The target is a methyltransferase, or possibly one domain of it. Its binding site consists mostly of loops, with an aromatic stretch and a proline at the center and arginines on a neighboring strand and helix.

Target sequence: MSEPSASSSATAVRSGALALTWTGKRLPLQVLRSAAGQYIGTQDDEGPVSRESVEYFPTHLAAQRALDTHAWTQRAHP

Starting minibinder, 82 residues: SDEEFIKEFVKMFKESLKGVAEDMGKEDEGYSLEELLERQARTWFKAVEEELGEINPELAKELLKKLKENFEELKKELLKEQ

Backbone model:
């Protein structure tokens, strides 16, 4: 008899919806850099996989705060 | 210098708005270009207020003024043909 312990550990880092939908990869959301600014996205051991946020942020701190507070806009497609 | 910092920050801001507008050329889920540009600008205003506002309030005030002026100008340009 095994019970999932997911309810108490459900605070795991959220994964990228576009990465999952379009590549099948369950990858954690994180702050990444681009020429247009910081963004919220995903990467694997070969590099960036998806850009998840509409917004580009001016600093890593601004992007991380947005990620932590869900103050960002999910892109609809890659 | 403060002048160079403001100039570079405004340049980055403009590039970010153009990036949002370029991305909007694809299908979205009910957002207008104007709404997305306003969200983008608000994100940068908030960052300036939170990260610079207590450390150097005079610089933050000047930078916000420049961002808002440039935003209104660029927003009109992007909405005109996008």
């Amino acid at each position: 008899m095994s019970e999932p312990s997911a309810s108490s550990s459900a605070t795991a880092v959220r994964s990228g919806a576009l990465a999952l939908t379009w590549t099948g990869k369950r990858l954690p959301l994180q702050v990444l850099r681009s020429a247009a600014g910081q963004y919220i996205g995903t990467q694997d051991d070969e590099g960036p996989v998806s850009r998840e946020s509409v917004e580009y942020f001016p600093t890593h701190l601004a992007a991380q705060r947005a990620l932590d507070t869900h103050a960002w806009t999910q892109r609809a497609h890659p | 210098s403060d002048e160079e910092f403001i100039k570079e920050f405004v340049k980055m801001f403009k590039e970010s708005l153009k990036g949002v507008a370029e991305d909007m050329g694809k299908e979205d889920e009910g957002y207008s270009l104007e709404e997305l540009l306003e969200r983008q600008a608000r994100t940068w205003f908030k960052a300036v207020e939170e990260e610079l506002g207590e450390i150097n309030p005079e610089l933050a005030k000047e930078l916000l003024k420049k961002l808002k002026e440039n935003f209104e100008e660029l927003k009109k340009e992007l909405l005109k043909e996008q």

Every structure described here, and every gain, loss or tie, is a computational estimate rather than a measurement.

The binder begins with two helices against the site. On helix 1, V20 and D23 meet target Y56, and D23 also pairs with target R51. On helix 2, Q40, T43, W44 and A47 cover target Y56, F57 and P58, while E50 reaches target R65 and E51 reaches target T59. Each variant is made from, and compared with, the working design, meaning the best one so far.

## Variant 1

What happens with R39->Y in helix 2?

Result: The variant underperforms in silico and is dropped. Arginine hydrogen-bonds to target T73, whereas tyrosine rests against target E55. Binder D23 also loses its hydrogen bond to target Y56, so the new packing probably fails to repay two polar contacts.

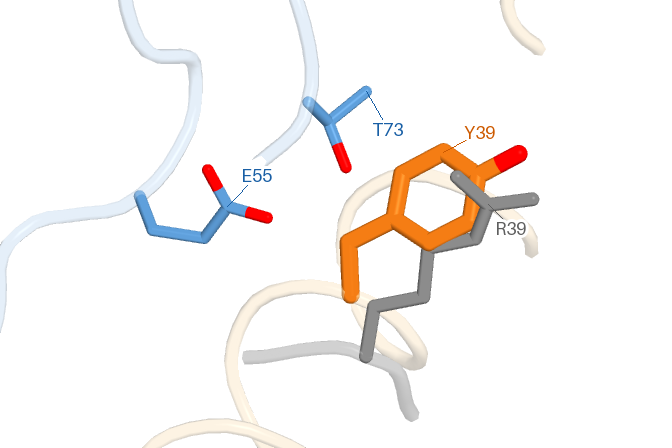
R39->Y beside target E55 and T73, with the old side chain gray, the new one orange and target residues blue. Here and below, any dashes link polar atoms that lie close in one sampled model; only those that persist from model to model count as bonds in the text.

## Variant 2

Does the loop charge reversal E27->K matter?

Result: It performs about the same in silico, so E27 stays. Glutamate only grazes target H77. Lysine packs against it and hydrogen-bonds to the backbone of target P78, but brings a positive charge near target R75, which may cancel those gains.

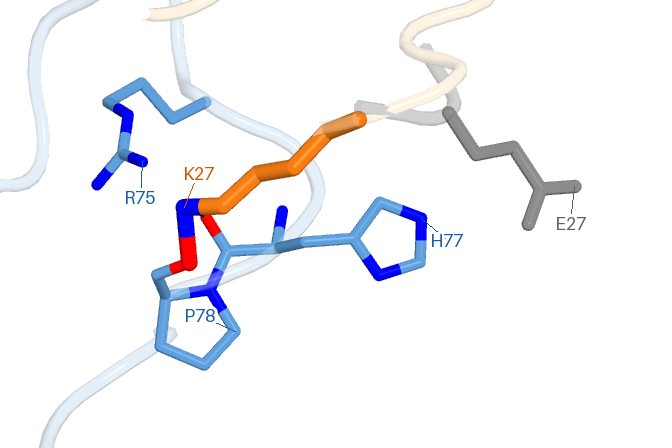
E27->K with target R75, H77 and P78.

## Variant 3

How does A47->Q in helix 2 fare?

Result: It underperforms by a wide margin in silico. Glutamine keeps alanine's contact with target P58 and adds target A62. However, binder E50 loses its salt bridge to target R65, and binder E51 its packing on target T59. The longer side chain appears to disturb its neighbors.

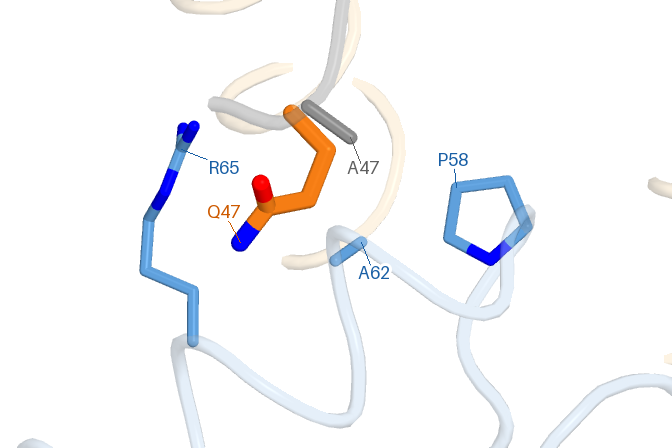
A47->Q with target P58, A62 and R65.

## Variant 4

What comes of combining D23->E, L36->F, A47->L and E50->H?

Result: The combination underperforms in silico. E23 adds a salt bridge to target R75 but gives up the hydrogen bond to target Y56, and H50 loses the bridge to target R65. F36 and L47 gain packing on target T73 and T59, respectively. The whole binder shifts, making individual effects hard to separate.

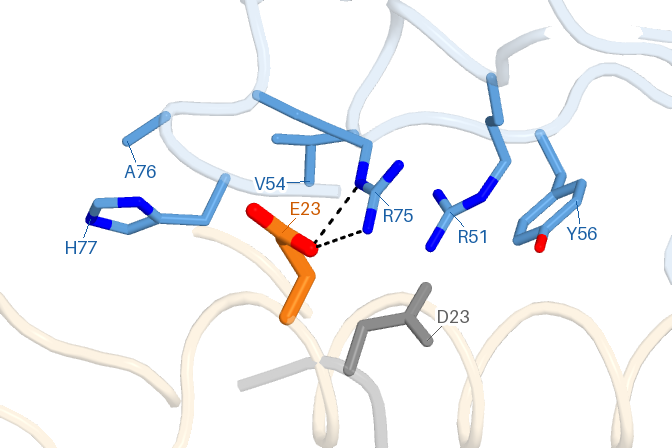
D23->E with target R51, V54, Y56 and R75.

## Variant 5

How do S16->L, E27->K, Y31->R and E51->Q work together?

Result: In silico, they underperform heavily. The binder cannot be placed reliably, so its new contacts are unknown. Of the four original residues, only E51 is well engaged, holding target T59, L61 and A62 from helix 2. Its replacement is a plausible but unproven cause.

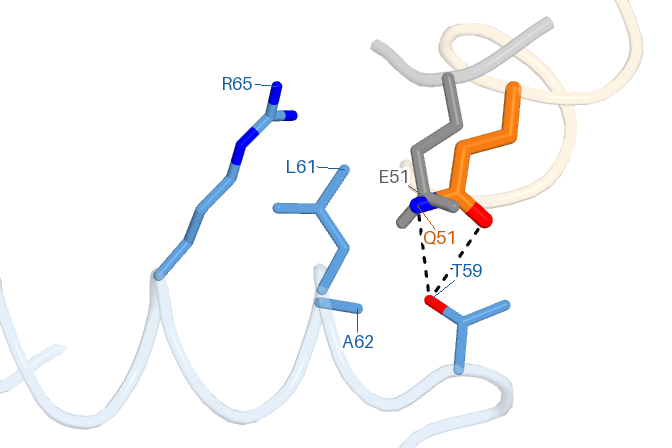
E51->Q with target T59, L61, A62 and R65.

## Variant 6

What if helix 2 takes R39->A, Q40->T and E51->L?

Result: This variant greatly underperforms in silico. T40 preserves the hydrogen bond to the backbone of target Y56, but the side chains of A39 and L51 cannot replace those to target T73 and T59. Binder W44 also leaves target F57. Losing polar anchors on both sides of the central patch may explain the drop.

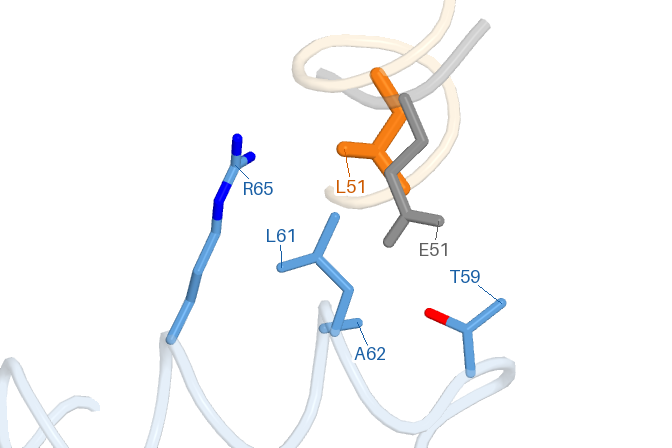
E51->L with target T59, L61, A62 and R65.

## Variant 7

What is the effect of D23->E, E29->R, Y31->H and E51->K?

Result: The set underperforms the working design in silico. E23 pairs with target R75 instead of target R51, and K51 only brushes target T59, where glutamate makes a hydrogen bond. Binder E50 loses target R65 as well. A new bond from R29 to the backbone of target Q74 seems too little compensation.

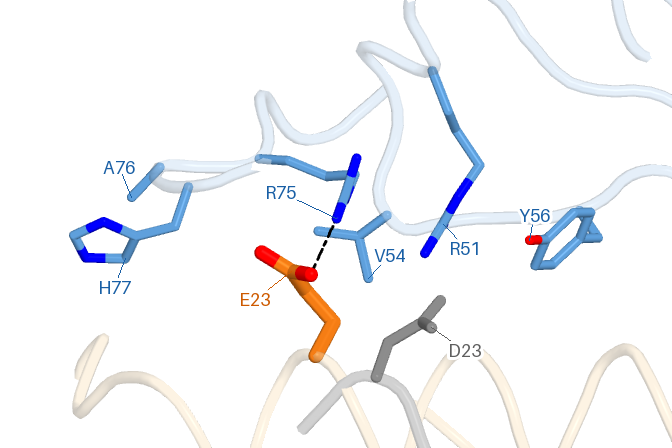
D23->E among target R51, V54, Y56 and R75.

## Variant 8

What does G19->F do in helix 1?

Result: It outperforms in silico and becomes the working design. Glycine, lacking a side chain, hardly reaches target Y56. Phenylalanine lies against both that residue and target A36, probably burying nonpolar surface that glycine leaves open.

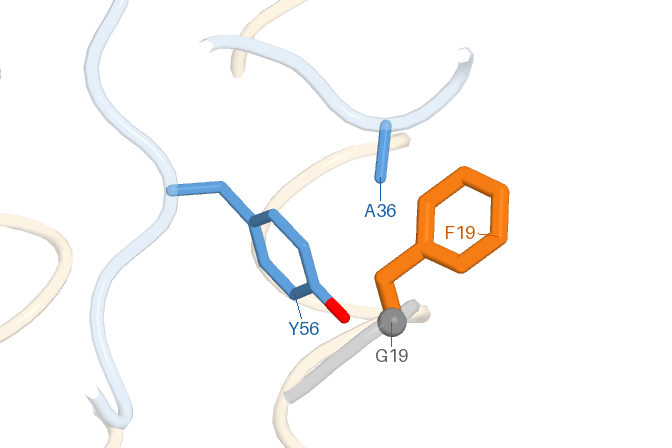
G19->F with target A36 and Y56.

## Variant 9

Where do F19->A, D23->N and E27->P lead?

Result: They underperform in silico. A19 still touches target Y56 but no longer reaches target A36. Neutral N23 makes a hydrogen bond to target R51 in place of a salt bridge and lets go of target Y56, while P27 has no lasting contact. Reduced packing and lost charge pairing could both contribute.

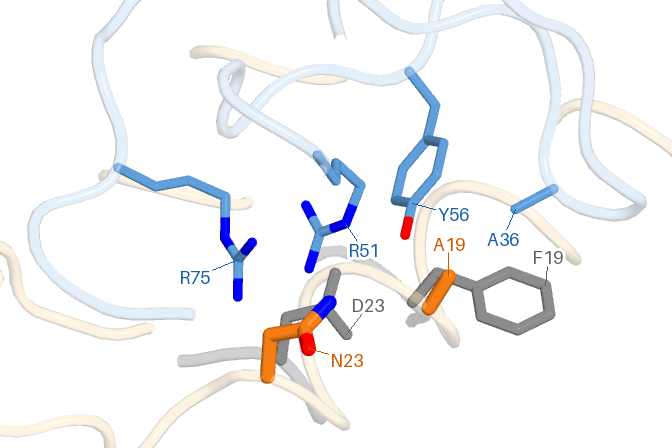
D23->N and F19->A with target A36, R51, Y56 and R75.

## Variant 10

How does the binder respond to S16->T, F19->I, L36->F and E51->K?

Result: It underperforms severely in silico, and no dependable binding arrangement emerges. In the working design, F19 covers target A36 and Y56, L36 meets target V54, and E51 bonds to target T59. Several footholds change at once, and the contacts cannot say which matters most.

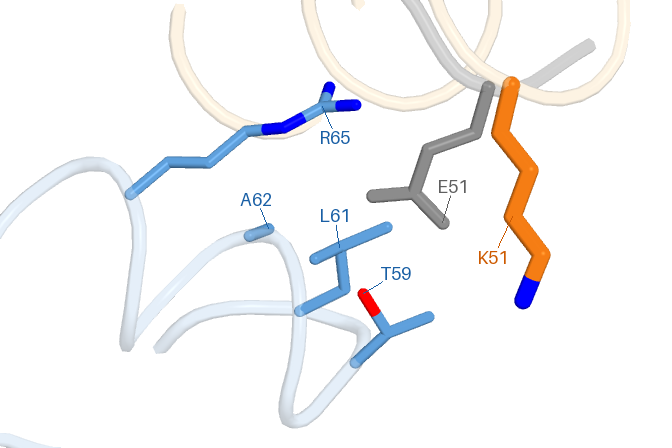
E51->K with target T59, L61, A62 and R65.

## Variant 11

What about the hydrophobic set D23->M, E27->L, A47->F and E50->L?

Result: The variant markedly underperforms in silico, with the binder's placement left uncertain. Methionine and leucine cannot form the salt bridges that D23 and E50 make to target R51 and R65. Phenylalanine may also be too large for alanine's spot against target P58.

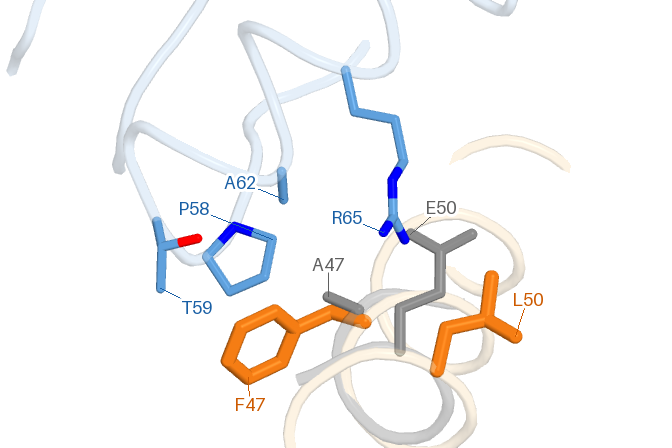
A47->F and E50->L with target P58, T59, A62 and R65.

## Variant 12

What follows from F19->K, E29->L, Q40->M and T43->K?

Result: Together they underperform in silico. K19 and M40 both stay against target Y56, but the first loses target A36 and the second loses glutamine's backbone hydrogen bond. K43 gives up target F57, and L29 moves from target A76 to V54. A poorer fit along the central loop is a likely cause.

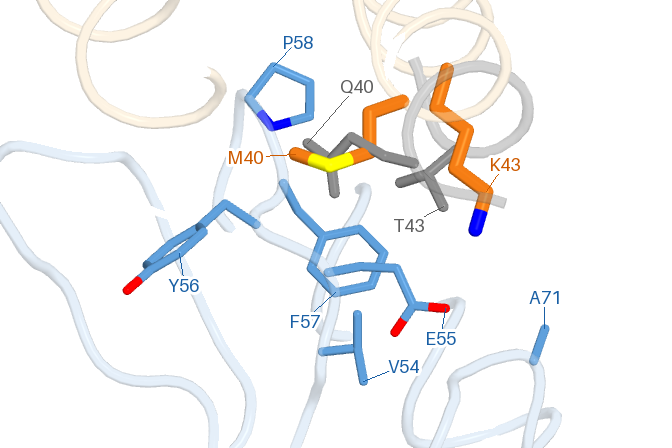
T43->K and Q40->M with target E55, Y56, F57 and P58.

## Variant 13

What does D23->E do by itself?

Result: The mutation underperforms in silico. Glutamate keeps the salt bridge to target R51 but loses the hydrogen bond to target Y56, while binder D28 gains a backbone hydrogen bond to target H77. In this setting, the shorter acid seems better placed to serve both partners.

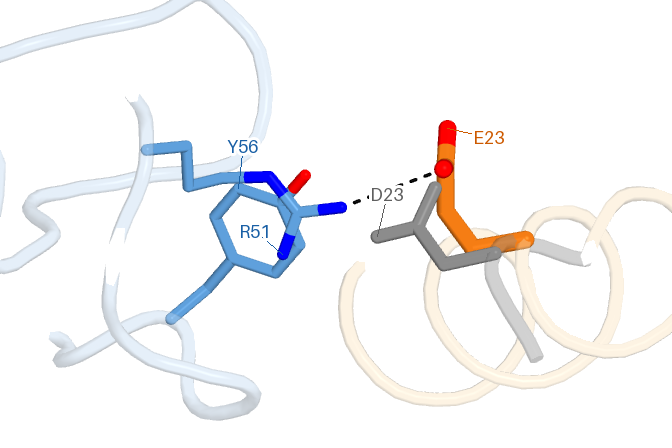
D23->E with target R51 and Y56.

## Variant 14

How do D23->N, Q40->I, E50->A and E51->Q fare?

Result: They underperform by a large margin in silico. N23 and A50 forfeit the salt bridges to target R51 and R65, and I40 loses the bond to the backbone of target Y56. Q51 still bonds to target T59. New contacts, including a bridge from binder D28 to target R75, apparently fall short of covering the losses.

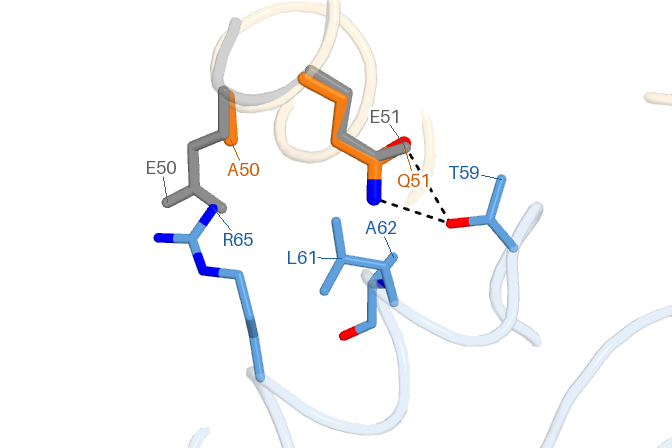
E51->Q and E50->A with target T59, L61, A62 and R65.

## Variant 15

What happens with F9->Y, E29->D, T43->D and E50->S?

Result: In silico, this variant strongly underperforms, and its docking is too uncertain to interpret. D43 puts a charge where threonine lies against target F57, and S50 removes the acidic partner of target R65. Either could be costly, though neither is tested alone.

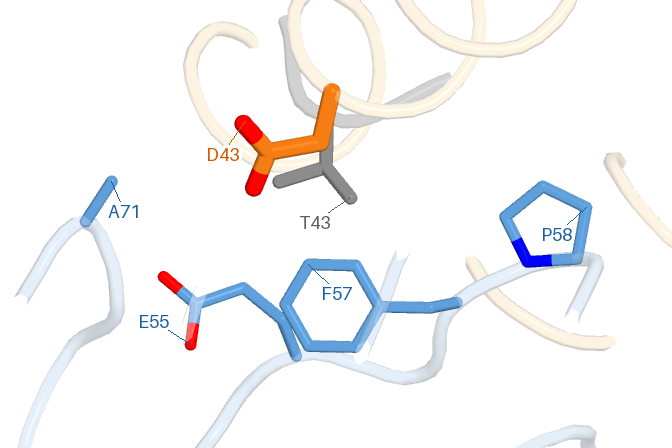
T43->D with target E55, F57, P58 and A71.

## Variant 16

Does E29->M in the binder's loop make a difference?

Result: It underperforms in silico. Glutamate rests against target A76, whereas methionine finds no stable partner. The loop may simply lose a small foothold at the edge of the site.

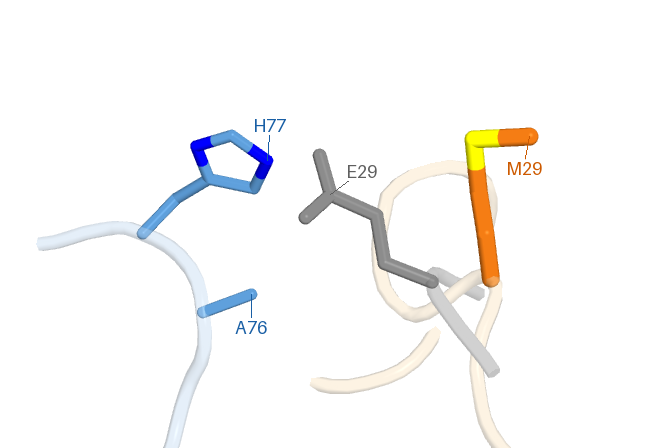
E29->M with target A76 and H77.

## Variant 17

What do E27->S, L36->F, Q40->F and E51->N produce?

Result: The variant underperforms sharply in silico. F40 touches target Y56 but cannot bond to its backbone, F36 largely withdraws from target V54, and N51 trades target T59 and L61 for R65. Binder D23 and R39 also lose hydrogen bonds, suggesting that the mutations unsettle the wider interface.

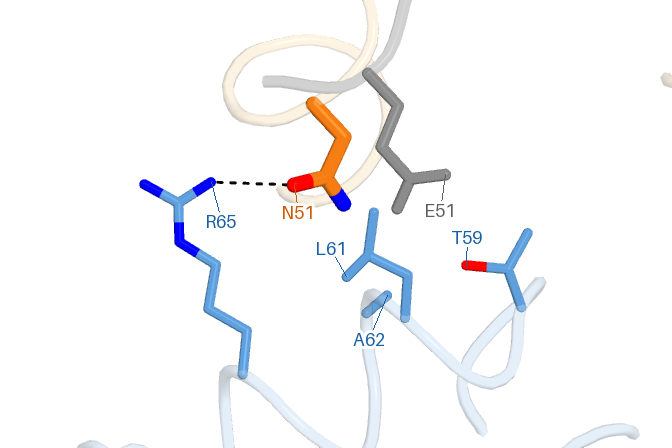
E51->N with target T59, L61, A62 and R65.

## Variant 18

How does the trio V20->I, E29->M and Q40->N compare?

Result: It outperforms in silico, and all three mutations join F19 in the working design. I20 stays against target Y56, and the shorter N40 keeps the bond to that residue's backbone while shedding the packing. Binder M12 and S16 gain contacts around target A36, G37 and Y56, although binder D23 loses its bond to the tyrosine. Helix 1 may sit more snugly. M29 only skims target A76 and underperforms alone, so the benefit probably involves the other mutations.

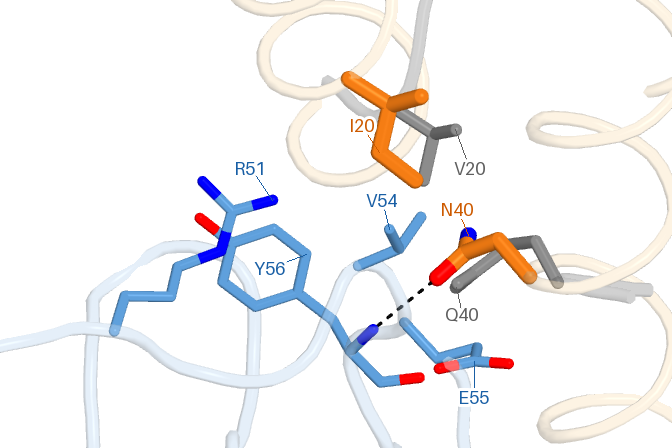
Q40->N and V20->I with target R51, V54, E55 and Y56.

## Variant 19

What comes of K11->E, F19->A, I20->V and D23->E, all in helix 1?

Result: The set outperforms in silico and is carried forward. Where D23 bridges target R51 and R75, E23 bridges target R51 and restores the hydrogen bond to target Y56, packing against both. A19 and V20 stay on that tyrosine, while contact with target A36 is lost. Position 11 has no steady contact before or after. Since D23->E alone underperforms in variant 13, its new surroundings, perhaps the smaller residues at 19 and 40, may give glutamate room to fit. No single mutation can be credited.

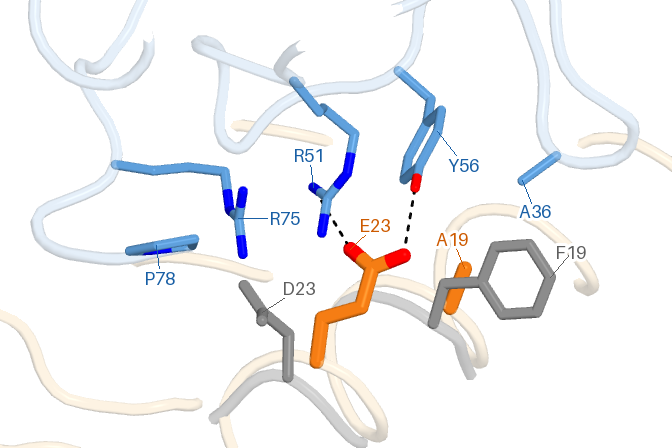
D23->E and F19->A with target A36, R51, Y56 and R75.

## What does this target want from a binder?

Variant 19 is the best design overall and far outperforms the start in silico, with a confidently predicted interface. It carries K11->E, G19->A, D23->E, E29->M and Q40->N.

Final sequence: SDEEFIKEFVEMFKESLKAVAEEMGKEDMGYSLEELLERNARTWFKAVEEELGEINPELAKELLKKLKENFEELKKELLKEQ

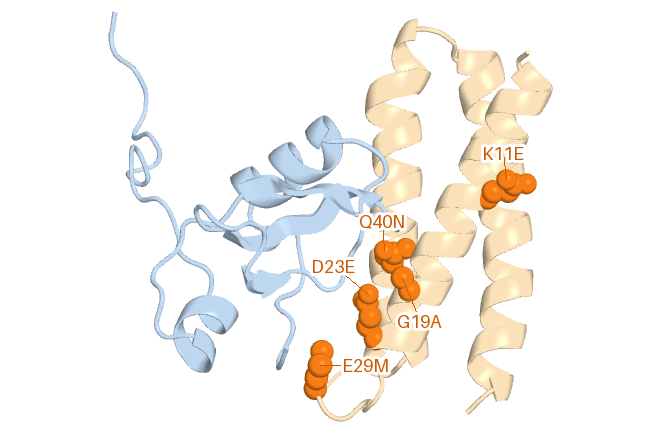
The final complex, with the target pale blue, the binder pale orange and side chains that differ from the start as orange spheres.

The predictions favor a binder that encloses target Y56, F57 and P58. Helix 1 covers the tyrosine with S16 and nonpolar residues at 19 and 20. Helix 2 bonds to the tyrosine's backbone through an amide at 40, T43 and W44, with the last two also covering target F57. Binder F9, W44 and a small A47 meet target P58.

Around that core, the predictions favor acids at 23 and 50 facing target R51 and R65, glutamate at 51 for target T59, and arginine at 39 for target T73. Preferred size depends on context: phenylalanine at 19 and aspartate at 23 suit one background, alanine and glutamate another.

They disfavor glutamine at 47 and tyrosine at 39. Variants that neutralize those acids, put a charge at 43 or make position 40 hydrophobic also underperform in silico, although that evidence comes only from combined mutations.